Reshaping a nanobody against the macrophage colony-stimulating factor 1 receptor

A tryptophan, the bulkiest of side chains, stands out at this site on an Ig-like C2-type domain of the human macrophage colony-stimulating factor 1 receptor. The site spans several strands and a loop. Every structure and binding outcome here comes from computation, not measurement.

The target: AYLNLSSEQNLIQEVTVGEGLNLKVMVEAYPGLQGFNWTYLGPFSDHQPEPKLANATTKDTYRHTFTLSLPRLKPSEAGRYSFLARNPGGWRALTFELTLR

The starting nanobody: QVQLAESGGGLVQPGGSLRLSCSASGGSFLPFVEGWYRQAPGKQRELVASIWLIRGKGTNYADSVKGRFTISRDNVEKRVYLEMNNLKPEDTAVYYCNAFAENKQYWGQGTQVTVSS

The predicted pose of the binder on its target:
């Protein structure tokens, strides 16, 4: 079993209110995914933002790209975001931190 | 530290219903509550229901509870619920919720569900 999460983006980013932002996680998984989730960890909001469009682009059976879109960043949407995935071999997480300029 | 609190267990007759609730608190981050597992005496802990962002609703159920149990999430109150209907003696177990926070998995202390006449 194999599960690897990565991103070409810096995990810590400075961001500007009002701008669009996409967080992308590349996933290599065998066997295939049983589940995934984008989770807002805070601290600028006590609840999860409404789910954003998550797209998966598959180049082969074992590779996917997941995107979380924040098309017009609000101050309450800054902070930490975690992508979590699970397959039969276990689970992995990748965390982004968005800091306001 | 992240703390999970289960509630809603108890003694119920076969065919009865219970609603379990899980809340998370503490720690520096908002945890992701995955769902519910159960463990009967002498058995391994097994998945009962999970709620993930996957293919439509993102819910999974153990075959033994499909059609009888329903998992749901309230993002405003930060709670995950398990509605258990038509309970059977084989549902007797300690029910645990679990959560993820960054690179760690957390478990509650559990709530006992006993189905007996």
């Amino acid at each position: 079993a194999y599960l690897n999460l990565s991103s070409e983006q810096n995990l810590i980013q400075e961001v500007t209110v009002g701008e669009g932002l996409n967080l992308k996680v590349m996933v290599e998984a065998y066997p295939g995914l049983q589940g995934f989730n984008w989770t807002y960890l805070g601290p600028f909001s006590d609840h999860q933002p409404e789910p954003k469009l998550a797209n998966a682009t598959t180049k082969d059976t074992y590779r996917h790209t997941f995107t979380l879109s924040l098309p017009r960043l609000k101050p309450s949407e800054a902070g930490r975001y975690s992508f979590l995935a699970r397959n039969p071999g276990g689970w992995r997480a990748l965390t982004f931190e968005l800091t306001l300029r | 530290q992240v703390q999970l609190a289960e509630s809603g267990g108890g003694l119920v007759q076969p065919g009865g219903s219970l609603r379990l609730s899980c809340s998370a608190s503490g720690g520096s981050f908002l945890p992701f509550v995955e769902g519910w597992y159960r463990q009967a005496p002498g058995k391994q802990r097994e998945l009962v229901a999970s709620i993930w962002l996957i293919r439509g609703k993102g819910t999974n159920y153990a075959d033994s509870v499909k059609g009888r149990f329903t998992i749901s999430r309230d993002n405003v109150e930060k709670r995950v619920y398990l509605e258990m209907n038509n309970l059977k003696p084989e549902d007797t177990a300690v029910y645990y919720c679990n959560a993820f926070a960054e690179n760690k998995q957390y478990w509650g202390q559990g709530t006992q569900v006993t189905v007996s006449s």

Numbering runs sequentially along each chain, not by an antibody scheme, and substitutions are always in the binder. Each candidate is built on and compared with the reference, the best design so far. The first reference is the starting nanobody, which has no reliably modelled pose.

1. Can you tell whether p.Ser28Thr in CDR1 damages the interface? Yes, predicted binding suffers. Threonine keeps the hydroxyl and adds a methyl group, but neither design settles on the target, so contacts cannot explain the decline. The reference stays.

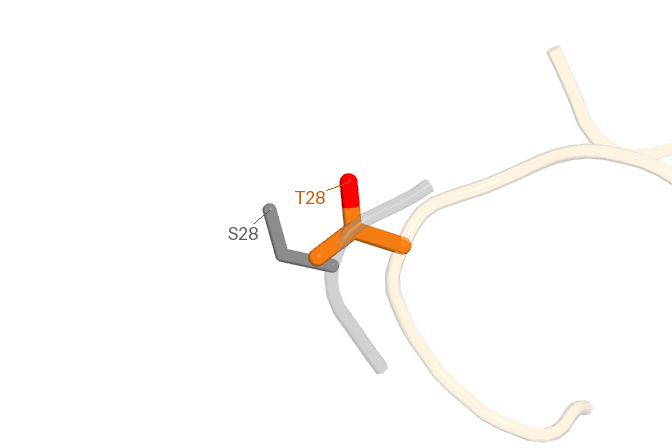
The p.Ser28Thr substitution, with no target residue near enough to draw; close-ups show old side chains in gray, new ones in orange and target residues in blue. Only one of the repeated predictions is pictured each time, with dashes for its possible hydrogen bonds; the description keeps to bonds found in a majority of the models.

2. Would p.Phe32Tyr in CDR1 hurt how the binder sticks? Yes, it is predicted to hurt. The ring gains a hydroxyl, and the placement remains too uncertain to suggest why that matters. Phenylalanine is kept.

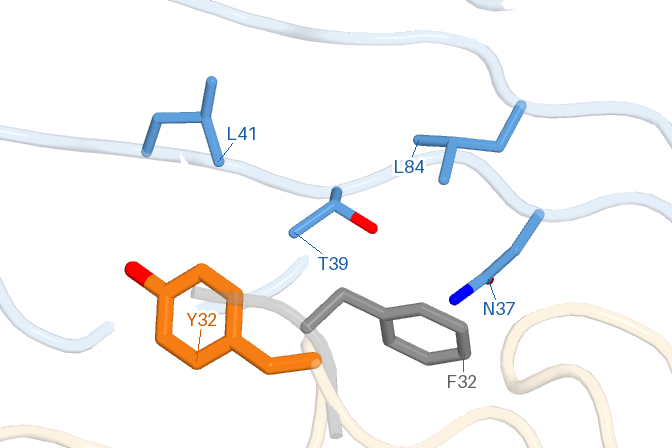
The p.Phe32Tyr substitution with target Asn37, Thr39, Leu41 and Leu84.

3. Is p.Leu30Lys in CDR1 likely to make the binder stickier? Yes, it is predicted to be stickier. A credible pose appears where there was none, with Lys30 resting against target Asp46 and hydrogen bonding to its backbone. A long, positively charged side chain plausibly suits this acidic loop better than leucine, which cannot donate such a bond. This candidate becomes the reference.

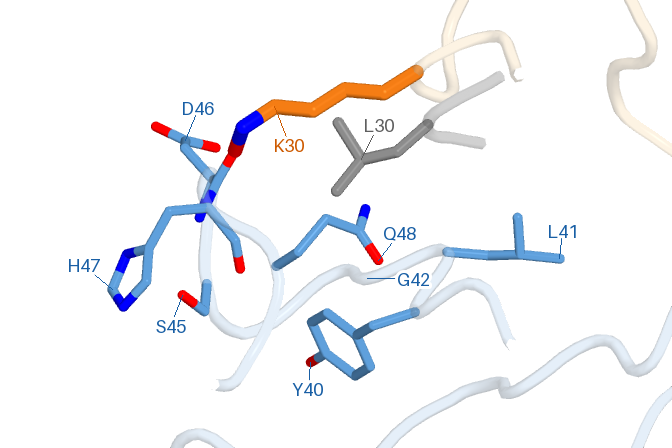
The p.Leu30Lys substitution with target Leu41, Ser45, Asp46 and His47.

4. What is the verdict on p.Phe29Met in CDR1 with p.Gly56Ala in CDR2? Neutral, by prediction. Phe29 packs against target Leu41, which methionine only grazes, and Ala56 loses the glycine's faint contact with target Phe36. Binder Lys30 now leans on Leu41, perhaps offsetting these losses. Neither substitution is carried forward.

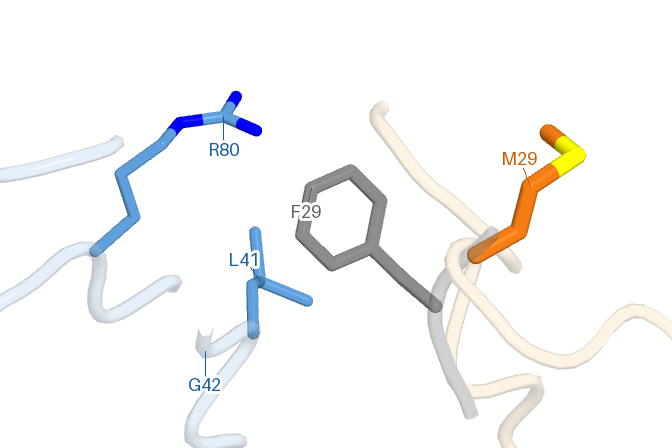
The p.Phe29Met substitution with target Leu41, Gly42 and Arg80.

5. Is the p.Asn103Asp candidate, altered in CDR3, expected to keep, gain or lose binding? It is expected to lose binding. Asn103 only brushes target Trp91, Ala93 and Thr95, yet with aspartate the pose becomes uncertain. A charge may be unwelcome beside these uncharged residues, though such light contacts prove little. Asparagine stays.

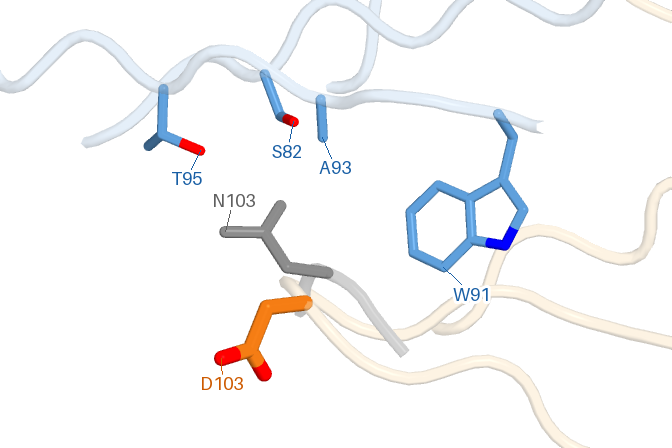
The p.Asn103Asp substitution with target Ser82, Trp91, Ala93 and Thr95.

6. Do p.Leu53Tyr, p.Ile54Val, p.Arg55Ile and p.Gly56Pro, all in CDR2, damage the interface? Yes, predicted binding suffers badly. In the reference, binder Leu53 lies against target Asn37, Ile54 against target Trp38 and Pro51, and Arg55 and Gly56 skim target Phe36. The candidate has no dependable pose and is dropped. Proline may constrain the loop, but no single substitution can be blamed.

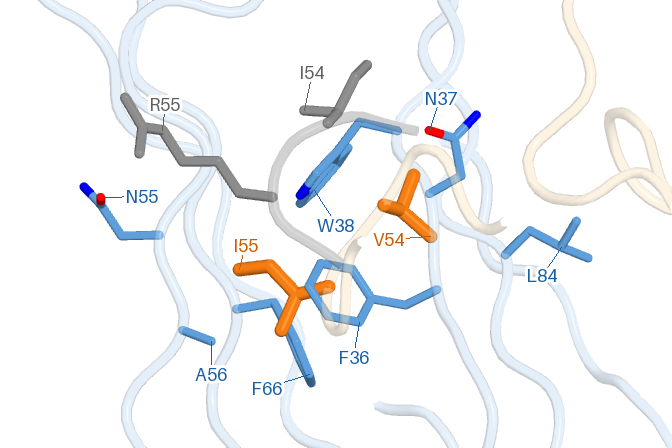
The p.Ile54Val and p.Arg55Ile substitutions, laid onto the reference pose, with target Phe36, Asn37 and Trp38.

7. Would p.Val33Glu in CDR1 hurt binding? Yes, it is predicted to hurt a great deal. Val33 makes no lasting target contact, so lost contacts do not explain why the pose dissolves. One possibility is that a new acid directly beside binder Glu34 crowds negative charge together. The reference is unchanged.

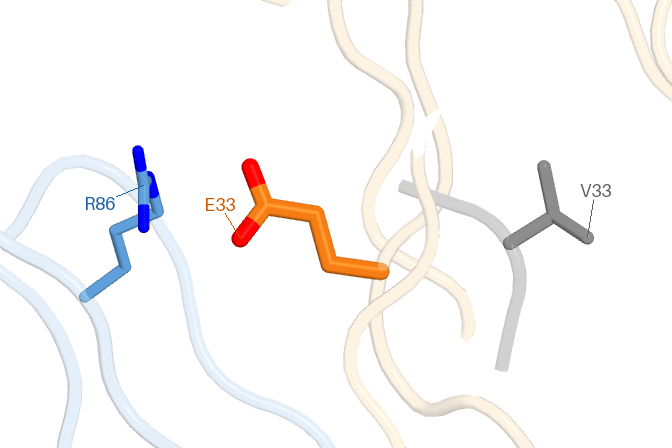
The p.Val33Glu substitution, laid onto the reference pose, with target Arg86.

8. Is p.Trp52Phe in CDR2 likely to make the binder stickier? No, it is predicted to be far less sticky. Trp52 spreads across target Gly35, Phe36, Asn37, Leu84 and Arg86, and with phenylalanine no convincing pose remains. In this setting, the smaller ring may cover too little of that surface. Tryptophan is retained.

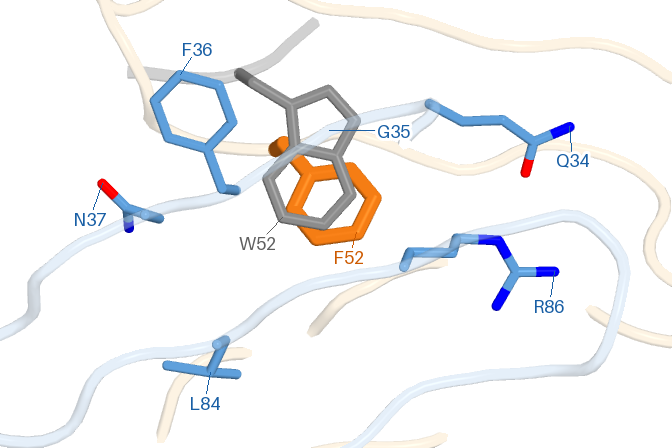
The p.Trp52Phe substitution with target Gly35, Phe36, Asn37, Leu84 and Arg86.

9. What is the verdict on p.Leu53Val in CDR2? Detrimental, as modelled. Binder Leu53 nestles against target Asn37, whereas the valine candidate cannot be placed reliably. Valine is shorter and branches nearer the backbone, which may spoil either the contact or the loop's shape. Leucine stays.

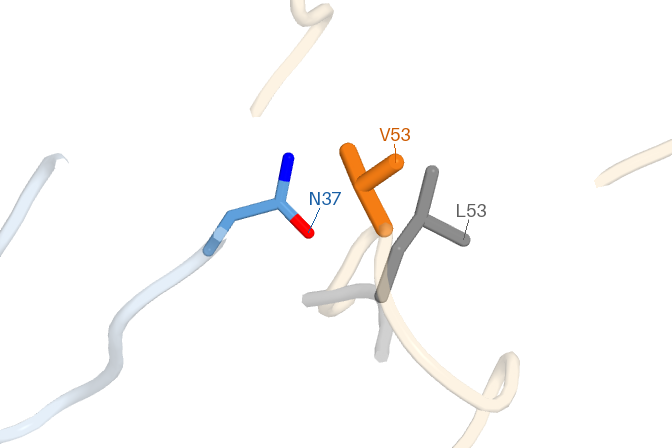
The p.Leu53Val substitution, laid onto the reference pose, with target Asn37.

10. Should p.Glu34Arg in CDR1 with p.Trp52Leu in CDR2 keep, gain or lose binding? The pair is predicted to lose heavily. Binder Glu34 forms a salt bridge with target Arg86, and arginine would turn that attraction into repulsion. Leucine also removes the broad ring at position 52. Either could account for the vanished pose, and both are discarded.

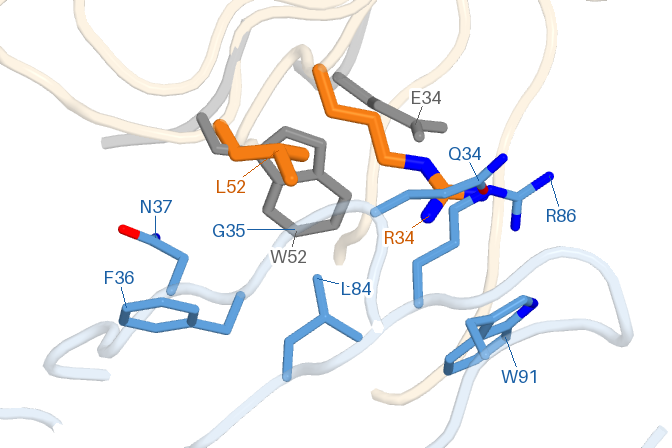
The p.Trp52Leu and p.Glu34Arg substitutions, laid onto the reference pose, with target Phe36, Leu84 and Arg86.

11. Do p.Phe29Leu and p.Phe32Tyr in CDR1, p.Leu53Ile in CDR2 and p.Phe100Trp in CDR3 together damage the interface? Yes, predicted binding suffers. The original residues all pack against the target: Phe29 on Leu41, Phe32 on Asn37 and Leu84, Leu53 on Asn37, and Phe100 on Leu84 and Trp91. Each exchange is conservative, yet together they leave no trustworthy pose. Their effects cannot be separated, and none is kept.

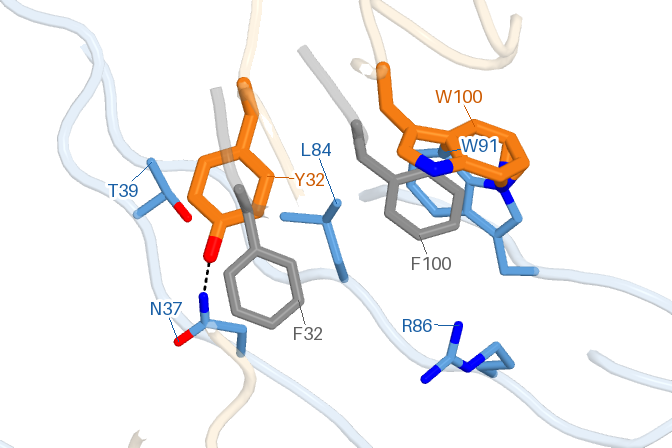
The p.Phe100Trp and p.Phe32Tyr substitutions with target Asn37, Leu84, Arg86 and Trp91.

12. Would p.Phe32Tyr in CDR1 with p.Leu53Thr in CDR2 hurt binding? Yes, the predicted harm is large. Both original side chains meet target Asn37, and Phe32 also reaches target Leu84. After the change, the pose is unresolved. Tyrosine at 32 and a residue branched near the backbone at 53 have each fared worse alone, so both may contribute. The reference stands.

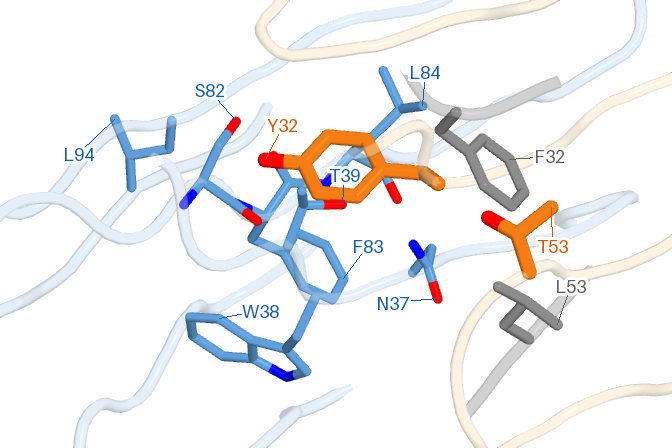
The p.Phe32Tyr and p.Leu53Thr substitutions, laid onto the reference pose, with target Asn37, Thr39 and Leu84.

13. Are p.Phe100Lys and p.Glu102Ala in CDR3 likely to make the binder stickier? Yes, the model favors them. Lysine preserves phenylalanine's packing on target Leu84 and Trp91, presumably through its hydrocarbon stem, although its charge sits close to target Arg86. Glu102 has no stable contact, whereas Ala102 makes a backbone hydrogen bond to target Ser82. Elsewhere, binder Trp52, Ile54 and Asn60 gain contact with target Ala85, Leu33 and Gln34, respectively, while Phe32 leaves target Leu84 and Trp52 leaves target Asn37. The pair shares the credit and enters the reference.

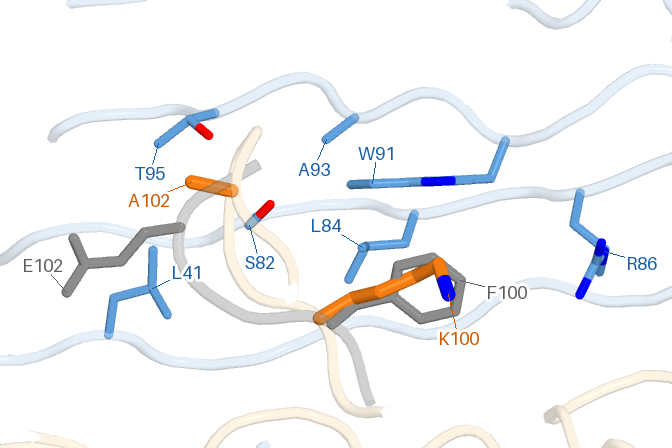
The p.Phe100Lys and p.Glu102Ala substitutions with target Ser82, Leu84, Arg86 and Trp91.

14. What is the verdict on p.Trp52Tyr in CDR2? Strongly detrimental, by prediction. Trp52 now covers target Gly35, Phe36, Leu84, Ala85 and Arg86, and the tyrosine candidate finds no secure placement. As with phenylalanine, a single ring seems insufficient in this arrangement, even with a hydroxyl added. The reference keeps tryptophan.

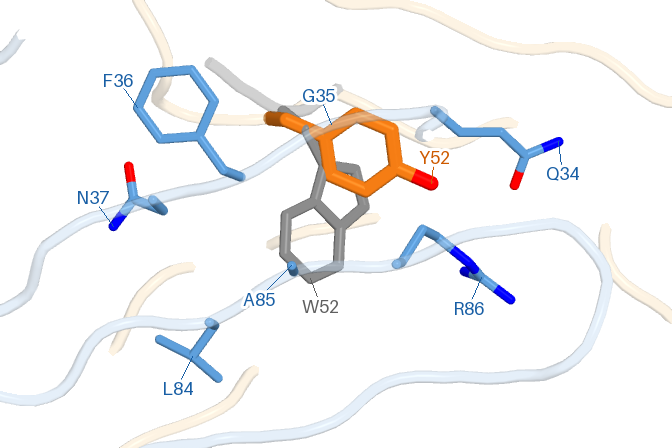
The p.Trp52Tyr substitution, laid onto the reference pose, with target Gly35, Phe36, Leu84 and Arg86.

15. Is the p.Ile54Phe candidate, altered in CDR2, expected to keep, gain or lose binding? It is expected to gain. Isoleucine contacts target Leu33, Gly35 and Phe36; phenylalanine keeps the first two, gives up Phe36 and adds target Gln34 and His64. Binder Phe32 also returns to target Leu84. The wider packing apparently outweighs the loss of hydrogen bonds from binder Tyr37 to target Arg86 and from binder Asn60 to the backbone of target Gln34. Phe54 joins the reference.

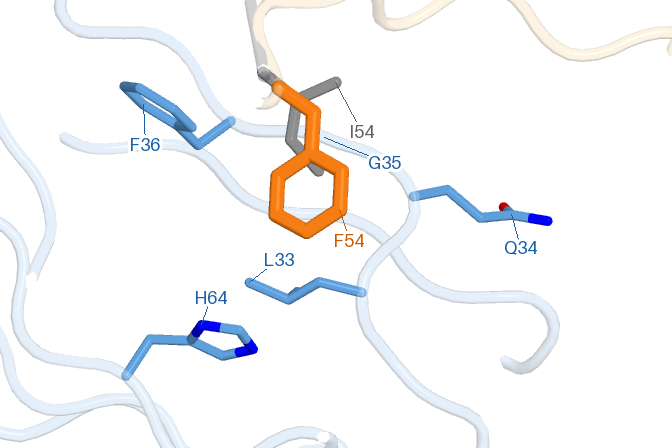
The p.Ile54Phe substitution with target Leu33, Gln34, Gly35, Phe36 and His64.

16. Do p.Phe32Gln, p.Val33Glu and p.Glu34Met in CDR1, with p.Trp52Phe in CDR2, damage the interface? No, predicted binding benefits, and the pose shifts. Gln32 retains phenylalanine's packing on target Asn37 and Leu84, extends it to Thr39 and Ser82, and hydrogen bonds to Ser82's side chain and backbone. Its own backbone bonds to Asn37. Glu33, replacing a valine with no steady contact, takes over the salt bridge to target Arg86 as Met34 leaves the interface. Phe52 covers much the same patch as tryptophan, trading target Ala85 for Asn37. Binder Lys30 gains packing on target Asp46, Phe54 reaches target Thr39, and binder Leu53 exchanges its contacts with target Phe36 for a backbone hydrogen bond to Asn37. Binder Phe29 lets go of target Leu41. Glu33 and Phe52 each fared much worse alone, so context evidently matters: the acid is now moved rather than doubled, and the shifted pose may suit a smaller ring. All four are carried forward, with none singled out for credit.

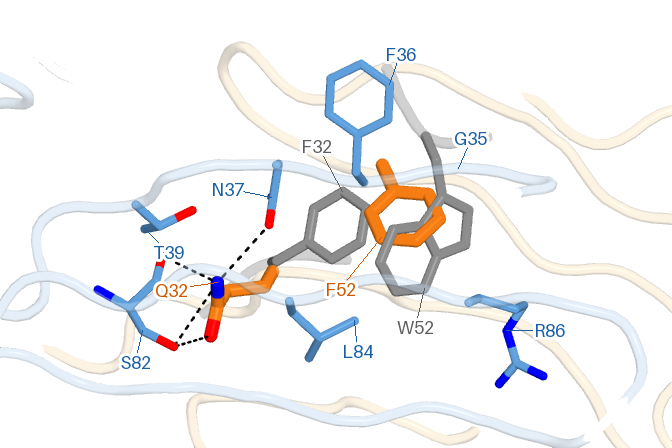
The p.Trp52Phe and p.Phe32Gln substitutions with target Phe36, Asn37, Ser82, Leu84 and Arg86.

17. Would p.Phe52Pro with p.Thr59Ser, both in CDR2, hurt binding? Yes, they are predicted to hurt severely. Phe52 lies across target Gly35, Phe36, Asn37, Leu84 and Arg86, while Thr59 just grazes target Gln34. The candidate loses its defined pose. Proline, which removes the aromatic ring and restricts the backbone, is the likelier cause, though it is not tested alone. Neither is kept.

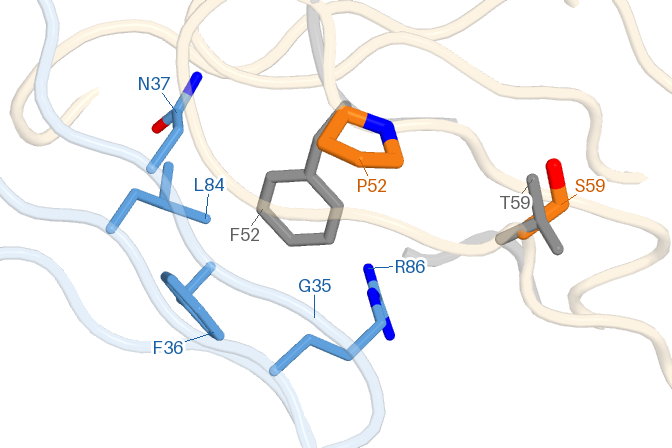
The p.Phe52Pro and p.Thr59Ser substitutions, laid onto the reference pose, with target Gly35, Phe36, Leu84 and Arg86.

The best design overall is candidate 16, with a confidently modelled interface and far better predicted binding than the start. It carries p.Leu30Lys, p.Phe32Gln, p.Val33Glu, p.Glu34Met, p.Trp52Phe, p.Ile54Phe, p.Phe100Lys and p.Glu102Ala.

Its sequence: QVQLAESGGGLVQPGGSLRLSCSASGGSFKPQEMGWYRQAPGKQRELVASIFLFRGKGTNYADSVKGRFTISRDNVEKRVYLEMNNLKPEDTAVYYCNAKAANKQYWGQGTQVTVSS

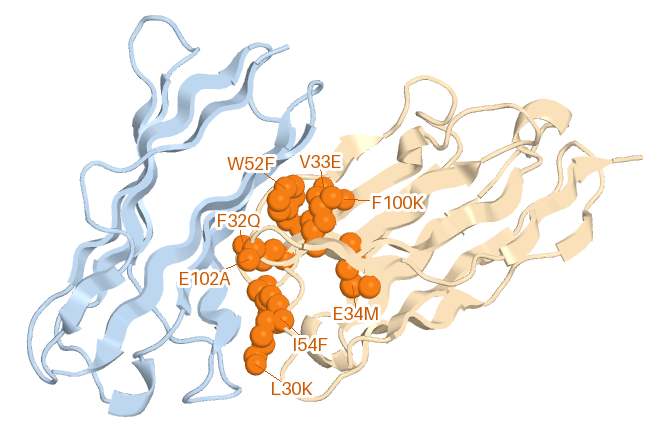
The whole final complex, with the target in pale blue, the binder in pale orange and side chains that differ from the start as orange spheres.

The predictions favor an aromatic ring at binder position 52, over target Gly35 to Asn37, Leu84 and Arg86, with its size depending on the surrounding residues. They favor an acid to pair with target Arg86, here Glu33, supported by a hydrogen bond from framework Tyr37. Lysine at 30 supplies a salt bridge to target Asp46, and glutamine at 32 combines packing with hydrogen bonds around target Asn37 and Ser82. In CDR2, the preference is for leucine at 53 and phenylalanine at 54, which ends up against target Thr39 and Gln48, while the backbone at 53 and 57 bonds to the target strand. Long side chains, binder Lys100 and Gln105, cover target Trp91.

The predictions discourage tyrosine at 32, aspartate at 103, shortening Leu53, and acids at both 33 and 34. Candidates that remove the aromatic ring at 52 also fare badly, though always with a second change. Above all, the results favor choosing positions 32, 33, 34 and 52 together, since a substitution that lowers predicted binding alone can belong to a combination that raises it.